# PNO1 and a Small Binder: Reading the Interface Swap by Swap

Target, pre-rRNA-processing protein PNO1 (possibly one domain of it): MTPLKSSWPKIYPPLVEHLKLQVRMNIKTRGVELRTSSATTDTGALQKGADFIKAFTLGFDVDDAIALLRLDDLYIETFEVKDVKTLSGDHLARAIGRIAGKDGKTKFAIENSSRTRVVLADQKIHILGGFKNIHIAREAIVSLILGAPPGKVYGNLRTVASRMKERF

Starting binder, 68 residues: SLSEEEIEEIVEEAREIAKALDEEWGNTDQPWIMIFEEFGVLVIVEAKKVDGKLNVTVDIFDLSSLNQ

The two are predicted to dock like this:
Amino acid sequence: MTPLKSSWPKIYPPLVEHLKLQVRMNIKTRGVELRTSSATTDTGALQKGADFIKAFTLGFDVDDAIALLRLDDLYIETFEVKDVKTLSGDHLARAIGRIAGKDGKTKFAIENSSRTRVVLADQKIHILGGFKNIHIAREAIVSLILGAPPGKVYGNLRTVASRMKERF
Amino acid sequence: SLSEEEIEEIVEEAREIAKALDEEWGNTDQPWIMIFEEFGVLVIVEAKKVDGKLNVTVDIFDLSSLNQ
């Protein structure tokens, strides 16, 4: 499956409009080719374009991935449930279910409190955000995998988010 | 998950594609990136000219959701 080809109309405009890149779909390789143009002013434009495409292929919404084109110091971190704890069958499904929560509410709370976006791709977990924000989200998700109740995780997230806003 | 041998084959393919693109585009000093999917991985190829020679970096990211 080549989501890049089928998603070309979603990928092409942000790259040209935000970064002023030259963008071409190569049908033979089913790949996207990025080059700077005379209008490209951002020295990191190629890397931002690549990060945008990576985020899209990992399952982030285009609207969330666009942040990578406009902002510096955003990253994507990926880990798996098996990196935290060996689980199989029903136990694995329950761990994934705890991360999402009812109607996605747990994932949403993690995203909002940590200022990240989280994609659950089965047992793979992708986190988009600033370096410290990703670690906060990862810690919350790890706690859920290890069996912590969602309410305790929410409370800890609320405390950490409050401290991120404090100044001395 | 890909074996070391499978990864090496993808890297070699990516490097050959990069050489062909460099020639197609007239051997310019302008850097470029190519991104494609193969065998459940995302392959990111960055190319630029260093002292007149093509310098190619290949990064591979696993897209697979499940192992069999």

## The site

PNO1 is a factor in ribosome assembly. The structures here are computed models, and every verdict on binding comes from scoring those models, not from a measurement.

The binder has one long helix followed by a three-stranded sheet. Its strand 1 runs along a target strand: the backbones of binder Ile33 and Ile35 pair with those of target Leu34 and Val32. Behind that pairing lies a greasy patch of the target, with Leu46, Ala50, Ile53, Leu58 and the carbon chain of Lys54. Around it the target is strongly charged, with Arg24, Arg30, Arg35 and Lys124 as bases and Glu33 as an acid. The binder's helix covers the target's Arg24, Thr29, Glu33 and Arg35.

Each design below changes the current lead, which is the starting binder at first. A design replaces the lead only if it is predicted to bind better.

## Helix 1, the loop after it, and strand 2

Glu24Asp + Phe39Arg + Lys49Leu. Glu24, on the helix, forms a salt bridge with target Arg24. Phe39 and Lys49 have no steady contact with the target. Categorise this design: affinity-enhancing, affinity-reducing or affinity-neutral?

Result: Predicted affinity-neutral; the lead stays. Asp24 keeps the salt bridge, and positions 39 and 49 still touch nothing steadily. The shorter acid probably suffices because it carries the same charge.

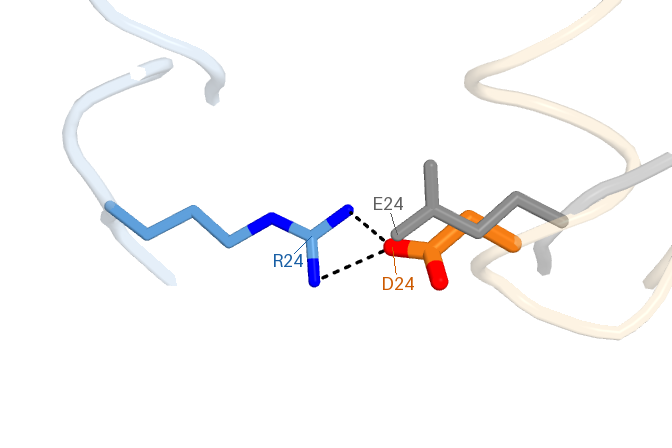
Glu24Asp beside target Arg24, with the old side chain in gray, the new one in orange and the target residue in blue. Here and below, any dashes link polar atoms that lie close in one sampled model; the text follows the consensus of the predictions, so the two can differ.

Gln30His + Ile44Val + Glu46Tyr. Gln30, in the loop after the helix, hydrogen-bonds to target Arg35 and Thr36. On strand 2, Ile44 grazes target Ala50 and Glu46 grazes Gln47. If we make these swaps, do we lose affinity?

Result: Yes, predicted affinity falls, and the lead stays. His30 keeps a hydrogen bond to Thr36 but loses the one to Arg35. Tyr46 gains one to Gln47, while Val44 touches nothing steadily. The thinner bonding at position 30 may contribute, though three swaps share the result.

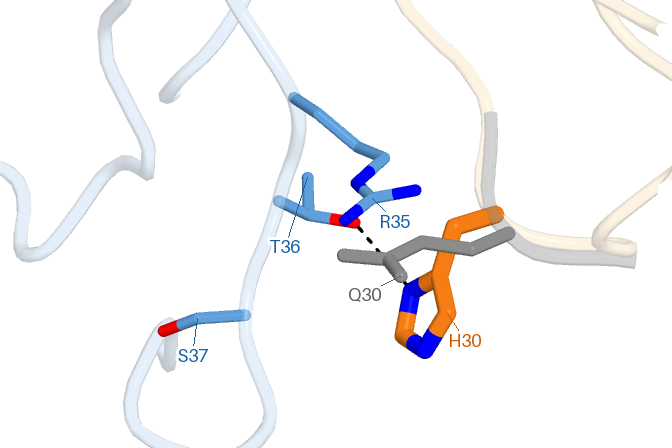
Gln30His beside target Arg35, Thr36 and Ser37.

## Helix 1 and strand 1 against the target strand

Leu21His + Glu37Asn + Phe61Gln. Leu21, on the helix, rests against target Glu33. Glu37, on strand 1, lies against Pro3 and Leu4, and Phe61, on strand 3, covers Lys54. Does this variant gain or lose affinity for the target?

Result: It is predicted to lose a great deal of affinity, and the lead stays. The model no longer places the binder dependably, so no new contacts can be read. Two greasy side chains become polar here, which plausibly weakens the packing, but the swaps cannot be separated.

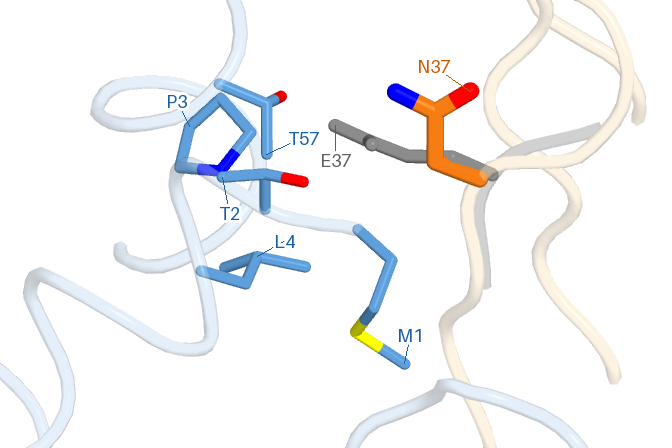
Glu37Asn beside target Met1, Thr2, Pro3, Leu4 and Thr57.

Trp25Leu + Trp32Glu + Met34Ile. Trp25, on the helix, spans target Arg24, Glu33 and Arg35. Trp32 and Met34, on strand 1, cover Arg35 and Glu33 respectively. Categorise this design.

Result: Predicted strongly affinity-reducing; the lead stays. Again the binder has no trustworthy placement. Two broad aromatic rings vanish at once, and their loss beside the arginines is a likely part of the cause.

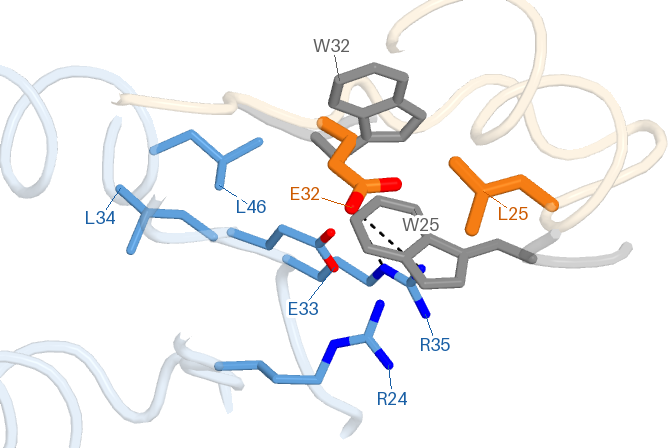
Trp32Glu and Trp25Leu beside target Arg24, Glu33, Leu34, Arg35 and Leu46.

Ile33Ser + Phe36Asn + Leu66Lys. Ile33 pairs with the backbone of target Leu34 and buries its side chain against Leu46 and Ala50. Phe36 only skims the target around Thr29 to Gly31 and Leu4, and Leu66, near the chain's end, meets Asp122. Do we lose affinity with these swaps?

Result: Yes, by a wide margin in the prediction, and the lead stays. The binding pose dissolves. A small polar serine is a poor match for the greasy pocket at Leu46 and Ala50, which probably matters, although two other greasy residues change as well.

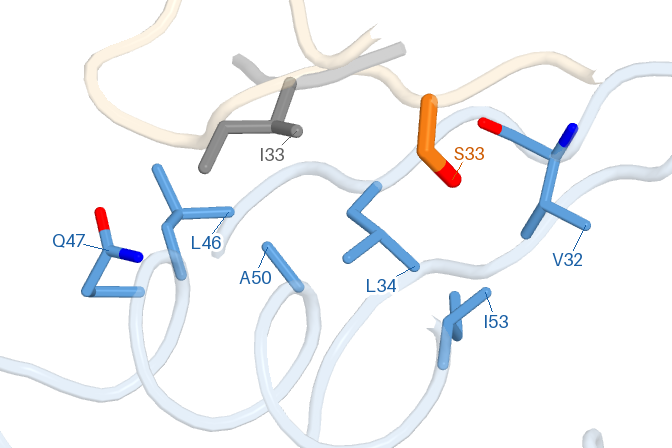
Ile33Ser, laid onto the earlier design's pose, beside target Val32, Leu34, Leu46, Gln47, Ala50 and Ile53.

## The 30s loop, strand 1 and the helix face

Pro31Arg + Ile35Val + Asp62Ala. Pro31 covers target Leu46. Ile35 pairs with the backbone of Val32 and fills space at Ala50 and Ile53. Asp62, on strand 3, lies against Lys124. Does this variant gain or lose affinity?

Result: It is predicted to lose affinity, and the lead stays. Arg31 still covers Leu46, and Val35 keeps its pairing and Ile53 but gives up Ala50. Ala62 hardly meets Lys124. Less greasy bulk at 35 and a missing acid at 62 are both plausible causes.

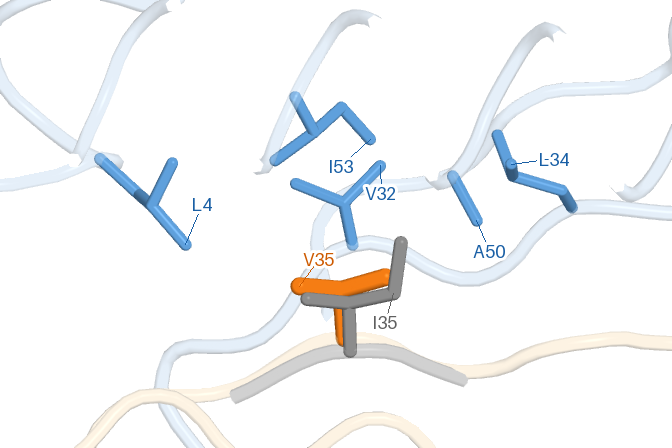
Ile35Val beside target Leu4, Val32, Leu34, Ala50 and Ile53.

Ile33Val + Glu37His + Phe61Leu. At this point Ile33 touches target Leu46 and Ala50, Glu37 touches Pro3 and Leu4, and Phe61 touches Lys54. Categorise this design.

Result: Predicted affinity-reducing; the lead stays. Val33 keeps the backbone pairing and Leu46 but loses Ala50. His37 leaves Pro3 and Leu4 and merely brushes Met1. Leu61 holds Lys54 and adds Leu58. The shorter side chain at 33 probably fills the pocket less well, though His37 may be just as much to blame.

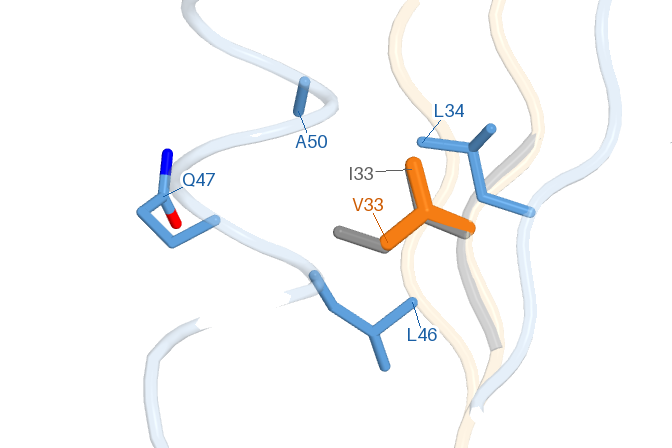
Ile33Val beside target Leu34, Leu46, Gln47 and Ala50.

Ile17Leu + Leu21Ile. These helix residues rest on target Thr29 and Glu33 respectively. If we exchange them, do we lose affinity?

Result: No, predicted affinity is kept, and the lead stays. Leu17 still covers Thr29, while Ile21 has only a faint contact with Glu33. Leucine and isoleucine are equal in size and greasiness, which likely explains the tolerance.

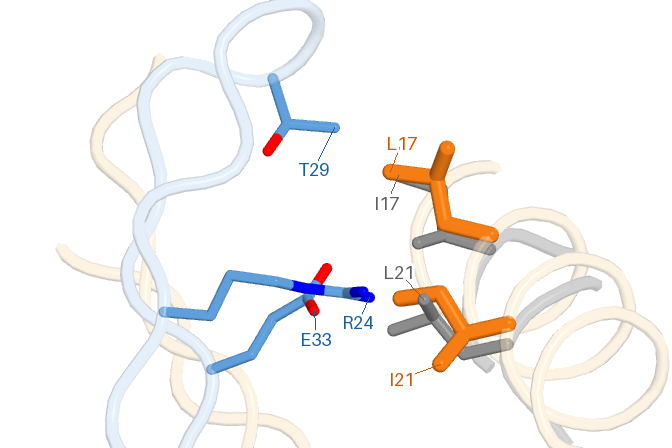
Leu21Ile and Ile17Leu beside target Arg24, Thr29 and Glu33.

Pro31Ile + Ser65Tyr. Pro31 covers target Leu46, and Ser65, near the chain's end, just skims Asp122 to Lys124. Does this variant gain or lose affinity?

Result: It is predicted to lose affinity, and the lead stays. Ile31 still covers Leu46, and Tyr65 gains Ala121, Lys124 and a hydrogen bond to His126. Elsewhere, Gln30 loses its bond to the backbone of Thr36 and Leu66 loses Asp122. The contacts do not settle why the total drops.

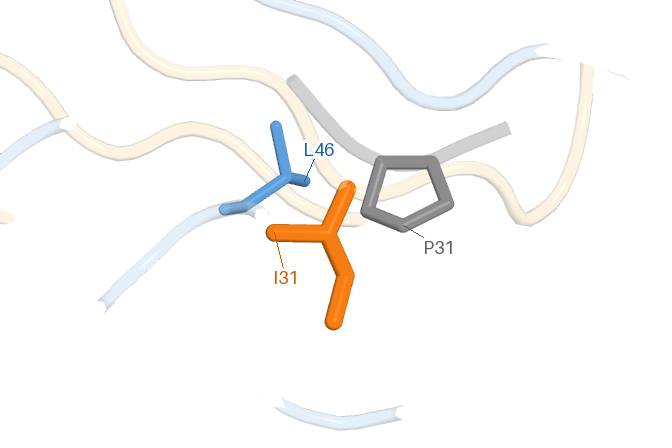
Pro31Ile beside target Leu46.

## The aromatic on helix 1, strand 1 and the far loop

Trp25Tyr + Phe36Ile. Trp25 covers target Arg24, Glu33 and Arg35, and Phe36 makes only light contact with Thr29 to Gly31 and Leu4. Categorise this design.

Result: Predicted affinity-enhancing; this becomes the current lead. Tyr25 hydrogen-bonds to Glu33 and still covers Arg35. Ile36 remains a light contact. Nearby, binder Glu38 now forms a salt bridge with target Arg30. Tyrosine offers both a ring and a polar hydroxyl, which may suit this charged patch, but Phe36Ile shares the credit.

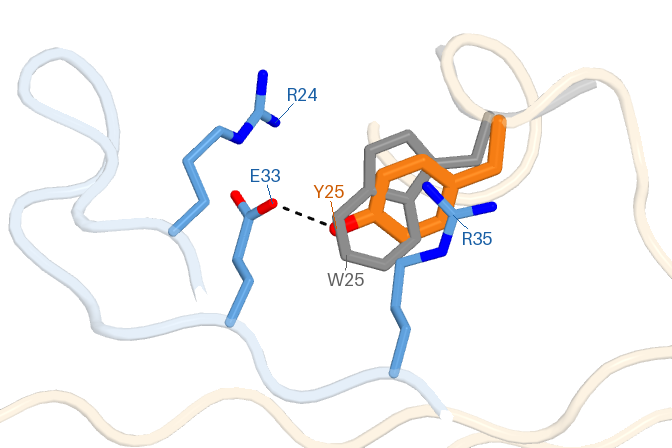
Trp25Tyr beside target Arg24, Glu33 and Arg35.

Gln30Glu + Glu46Arg + Ser65Gly. In the new lead, Gln30 only brushes target Thr36 and Glu46 brushes Gln47. Ser65 hydrogen-bonds to the backbone of Ala121 and touches Asp122. Do we lose affinity?

Result: No, we are predicted to gain it, and this design takes over as the lead. Arg46 hydrogen-bonds to Gln47, Glu30 still brushes Thr36, and Gly65 keeps only faint contacts. Neighbouring Ser64 picks up a hydrogen bond to Lys124. The longer, polar Arg46 may help, but no variant isolates it.

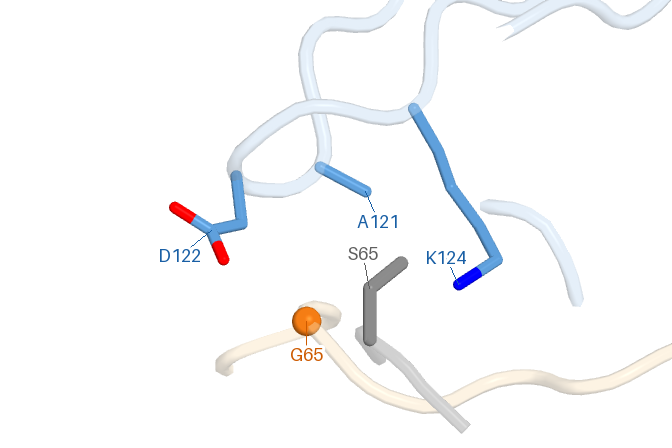
Ser65Gly beside target Ala121, Asp122 and Lys124.

## Strand 1 and its neighbours

Leu21Tyr + Glu37Arg + Gln68Ile. Leu21 rests on target Glu33. Glu37 now touches Thr2, Leu4 and Thr57, and its side chain hydrogen-bonds to the backbone of Leu4. Gln68 has no steady contact. Does this variant gain or lose affinity?

Result: It is predicted to lose a great deal, and the lead stays. Tyr21 bonds to Glu33 and Arg35, but Tyr25 loses its own contacts with both, and Glu24 loses its salt bridge. Arg37 still touches Pro3 and Leu4, without the hydrogen bond. A second bulky ring on the helix probably crowds out the first.

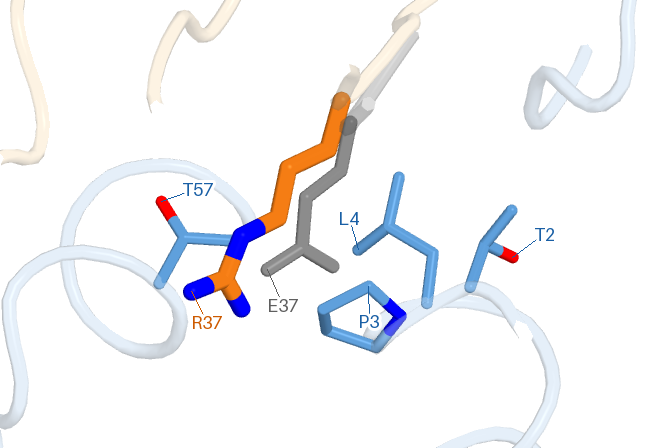
Glu37Arg beside target Thr2, Pro3, Leu4 and Thr57.

Glu30Pro + Glu37Asn. Glu30 brushes target Thr36, and Glu37 holds Thr2, Leu4 and Thr57 as before. Categorise this design.

Result: Predicted strongly affinity-reducing; the lead stays. Pro30 has no steady contact, and Asn37 retains only Leu4, without the hydrogen bond to its backbone. The shorter, uncharged Asn37 likely reaches less of the target, but Pro30 could also disturb the loop.

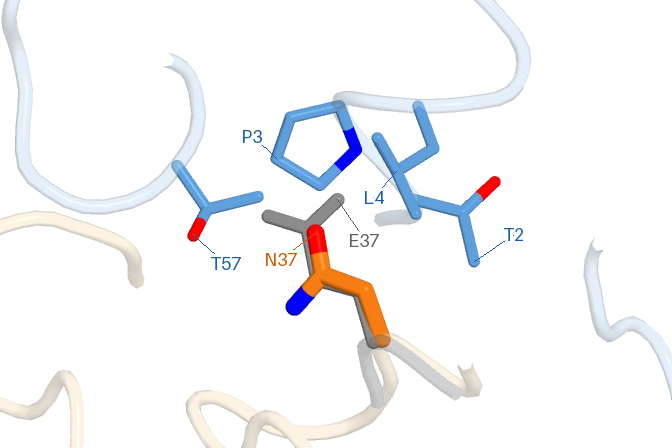
Glu37Asn in the newer lead, beside target Thr2, Pro3, Leu4 and Thr57.

Tyr25Phe + Leu42Tyr + Leu63Ala. Tyr25 bonds to target Glu33 and covers Arg35. Leu42, on strand 2, covers Lys54 and Thr57, and Leu63 covers Thr57. If we make these swaps, do we lose affinity?

Result: Yes, predicted affinity falls, and the lead stays. Phe25 keeps Arg35 but loses the bond to Glu33, since it has no hydroxyl. Tyr42 trades Lys54 for Leu4, and Ala63 still meets Thr57 and adds Leu58. Glu38 also loses its salt bridge with Arg30. The missing hydroxyl is one likely factor among several.

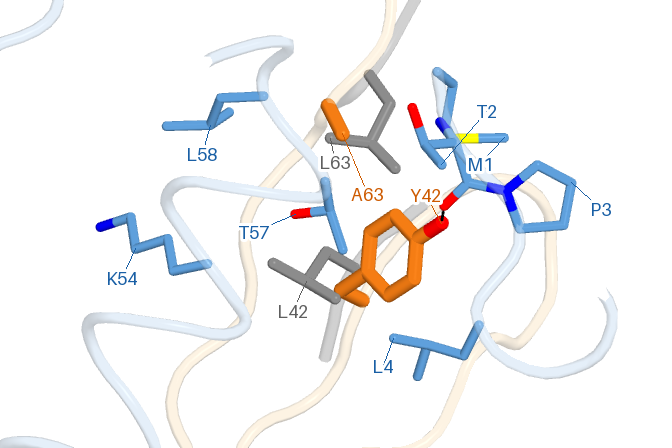
Leu42Tyr and Leu63Ala beside target Met1, Thr2, Pro3, Leu4, Lys54, Thr57 and Leu58.

Ile33Asn + Ser64Phe. Ile33 pairs with target Leu34 and covers Leu34, Leu46 and Ala50. Ser64 hydrogen-bonds to Lys124. Does this variant gain or lose affinity?

Result: It is predicted to lose a great deal, and the lead stays. No reliable pose survives. Polar asparagine is probably unwelcome in the greasy pocket, though Ser64Phe changes too.

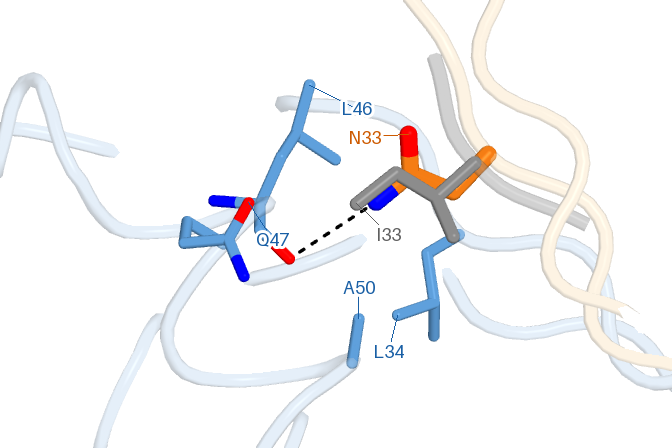
Ile33Asn beside target Leu34, Leu46, Gln47 and Ala50.

Ile44Val + Phe61His. Both residues cover target Lys54. Categorise this design.

Result: Predicted affinity-neutral; the lead stays. His61 still covers Lys54, Val44 no longer does, and Ser64 loses its bond to Lys124. Histidine's ring may be enough to keep the cover over Lys54.

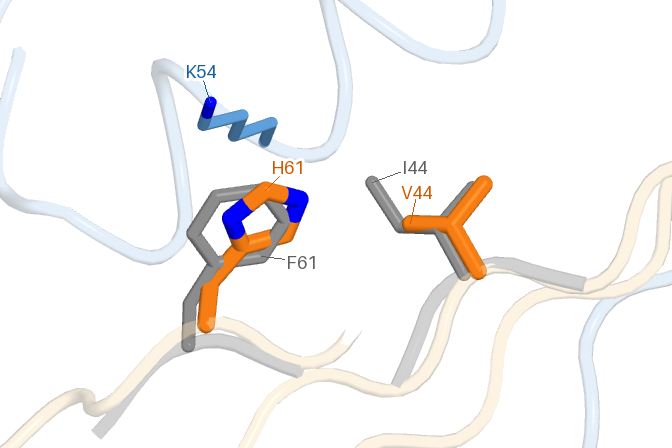
Phe61His and Ile44Val beside target Lys54.

## The whole interface

The best design is therefore the one that joins Trp25Tyr + Phe36Ile with Gln30Glu + Glu46Arg + Ser65Gly. It is predicted to bind far better than the starting binder: SLSEEEIEEIVEEAREIAKALDEEYGNTDEPWIMIIEEFGVLVIVRAKKVDGKLNVTVDIFDLSGLNQ

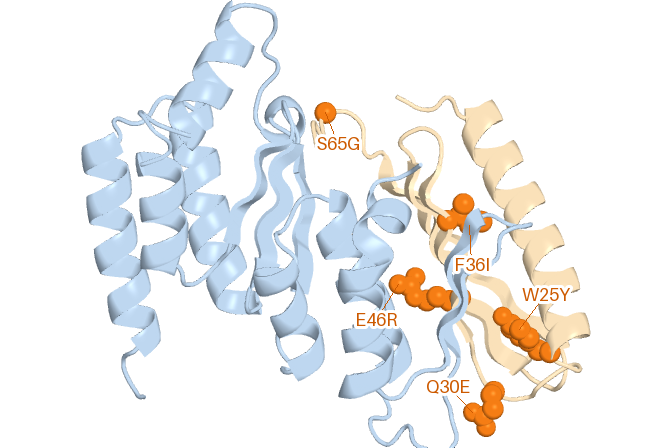
The whole final complex, with the target in pale blue, the binder in pale orange and the side chains that differ from the start as orange spheres.

## What this target wants from a binder

Every design here combines swaps, so these lessons are what the predictions favor, not proof about single residues.

Strand 1 carries the center. Position 33 favors isoleucine: valine appears in a weaker design, and serine and asparagine in designs that collapse. Position 35 also favors isoleucine's full bulk over valine.

On the helix, position 25 favors tyrosine, an aromatic that can also bond to target Glu33. Position 24 needs an acid for Arg24, and aspartate serves as well as glutamate. Positions 17 and 21 accept either leucine or isoleucine, while histidine or tyrosine at 21 appears only in poor designs.

At position 37, keep glutamate. Asparagine, histidine and arginine all sit in losing designs, though always with company. Keep proline at 31 too, since arginine and isoleucine both accompany losses despite still covering Leu46.

Over target Lys54, leucine at 42 and a ring at 61 look sound. At the edges, match charge and polarity: an acid at 38 for Arg30, and arginine at 46 near Gln47.

Above all, avoid polar side chains in the greasy pocket, and avoid extra bulk on the helix that displaces the aromatic at 25.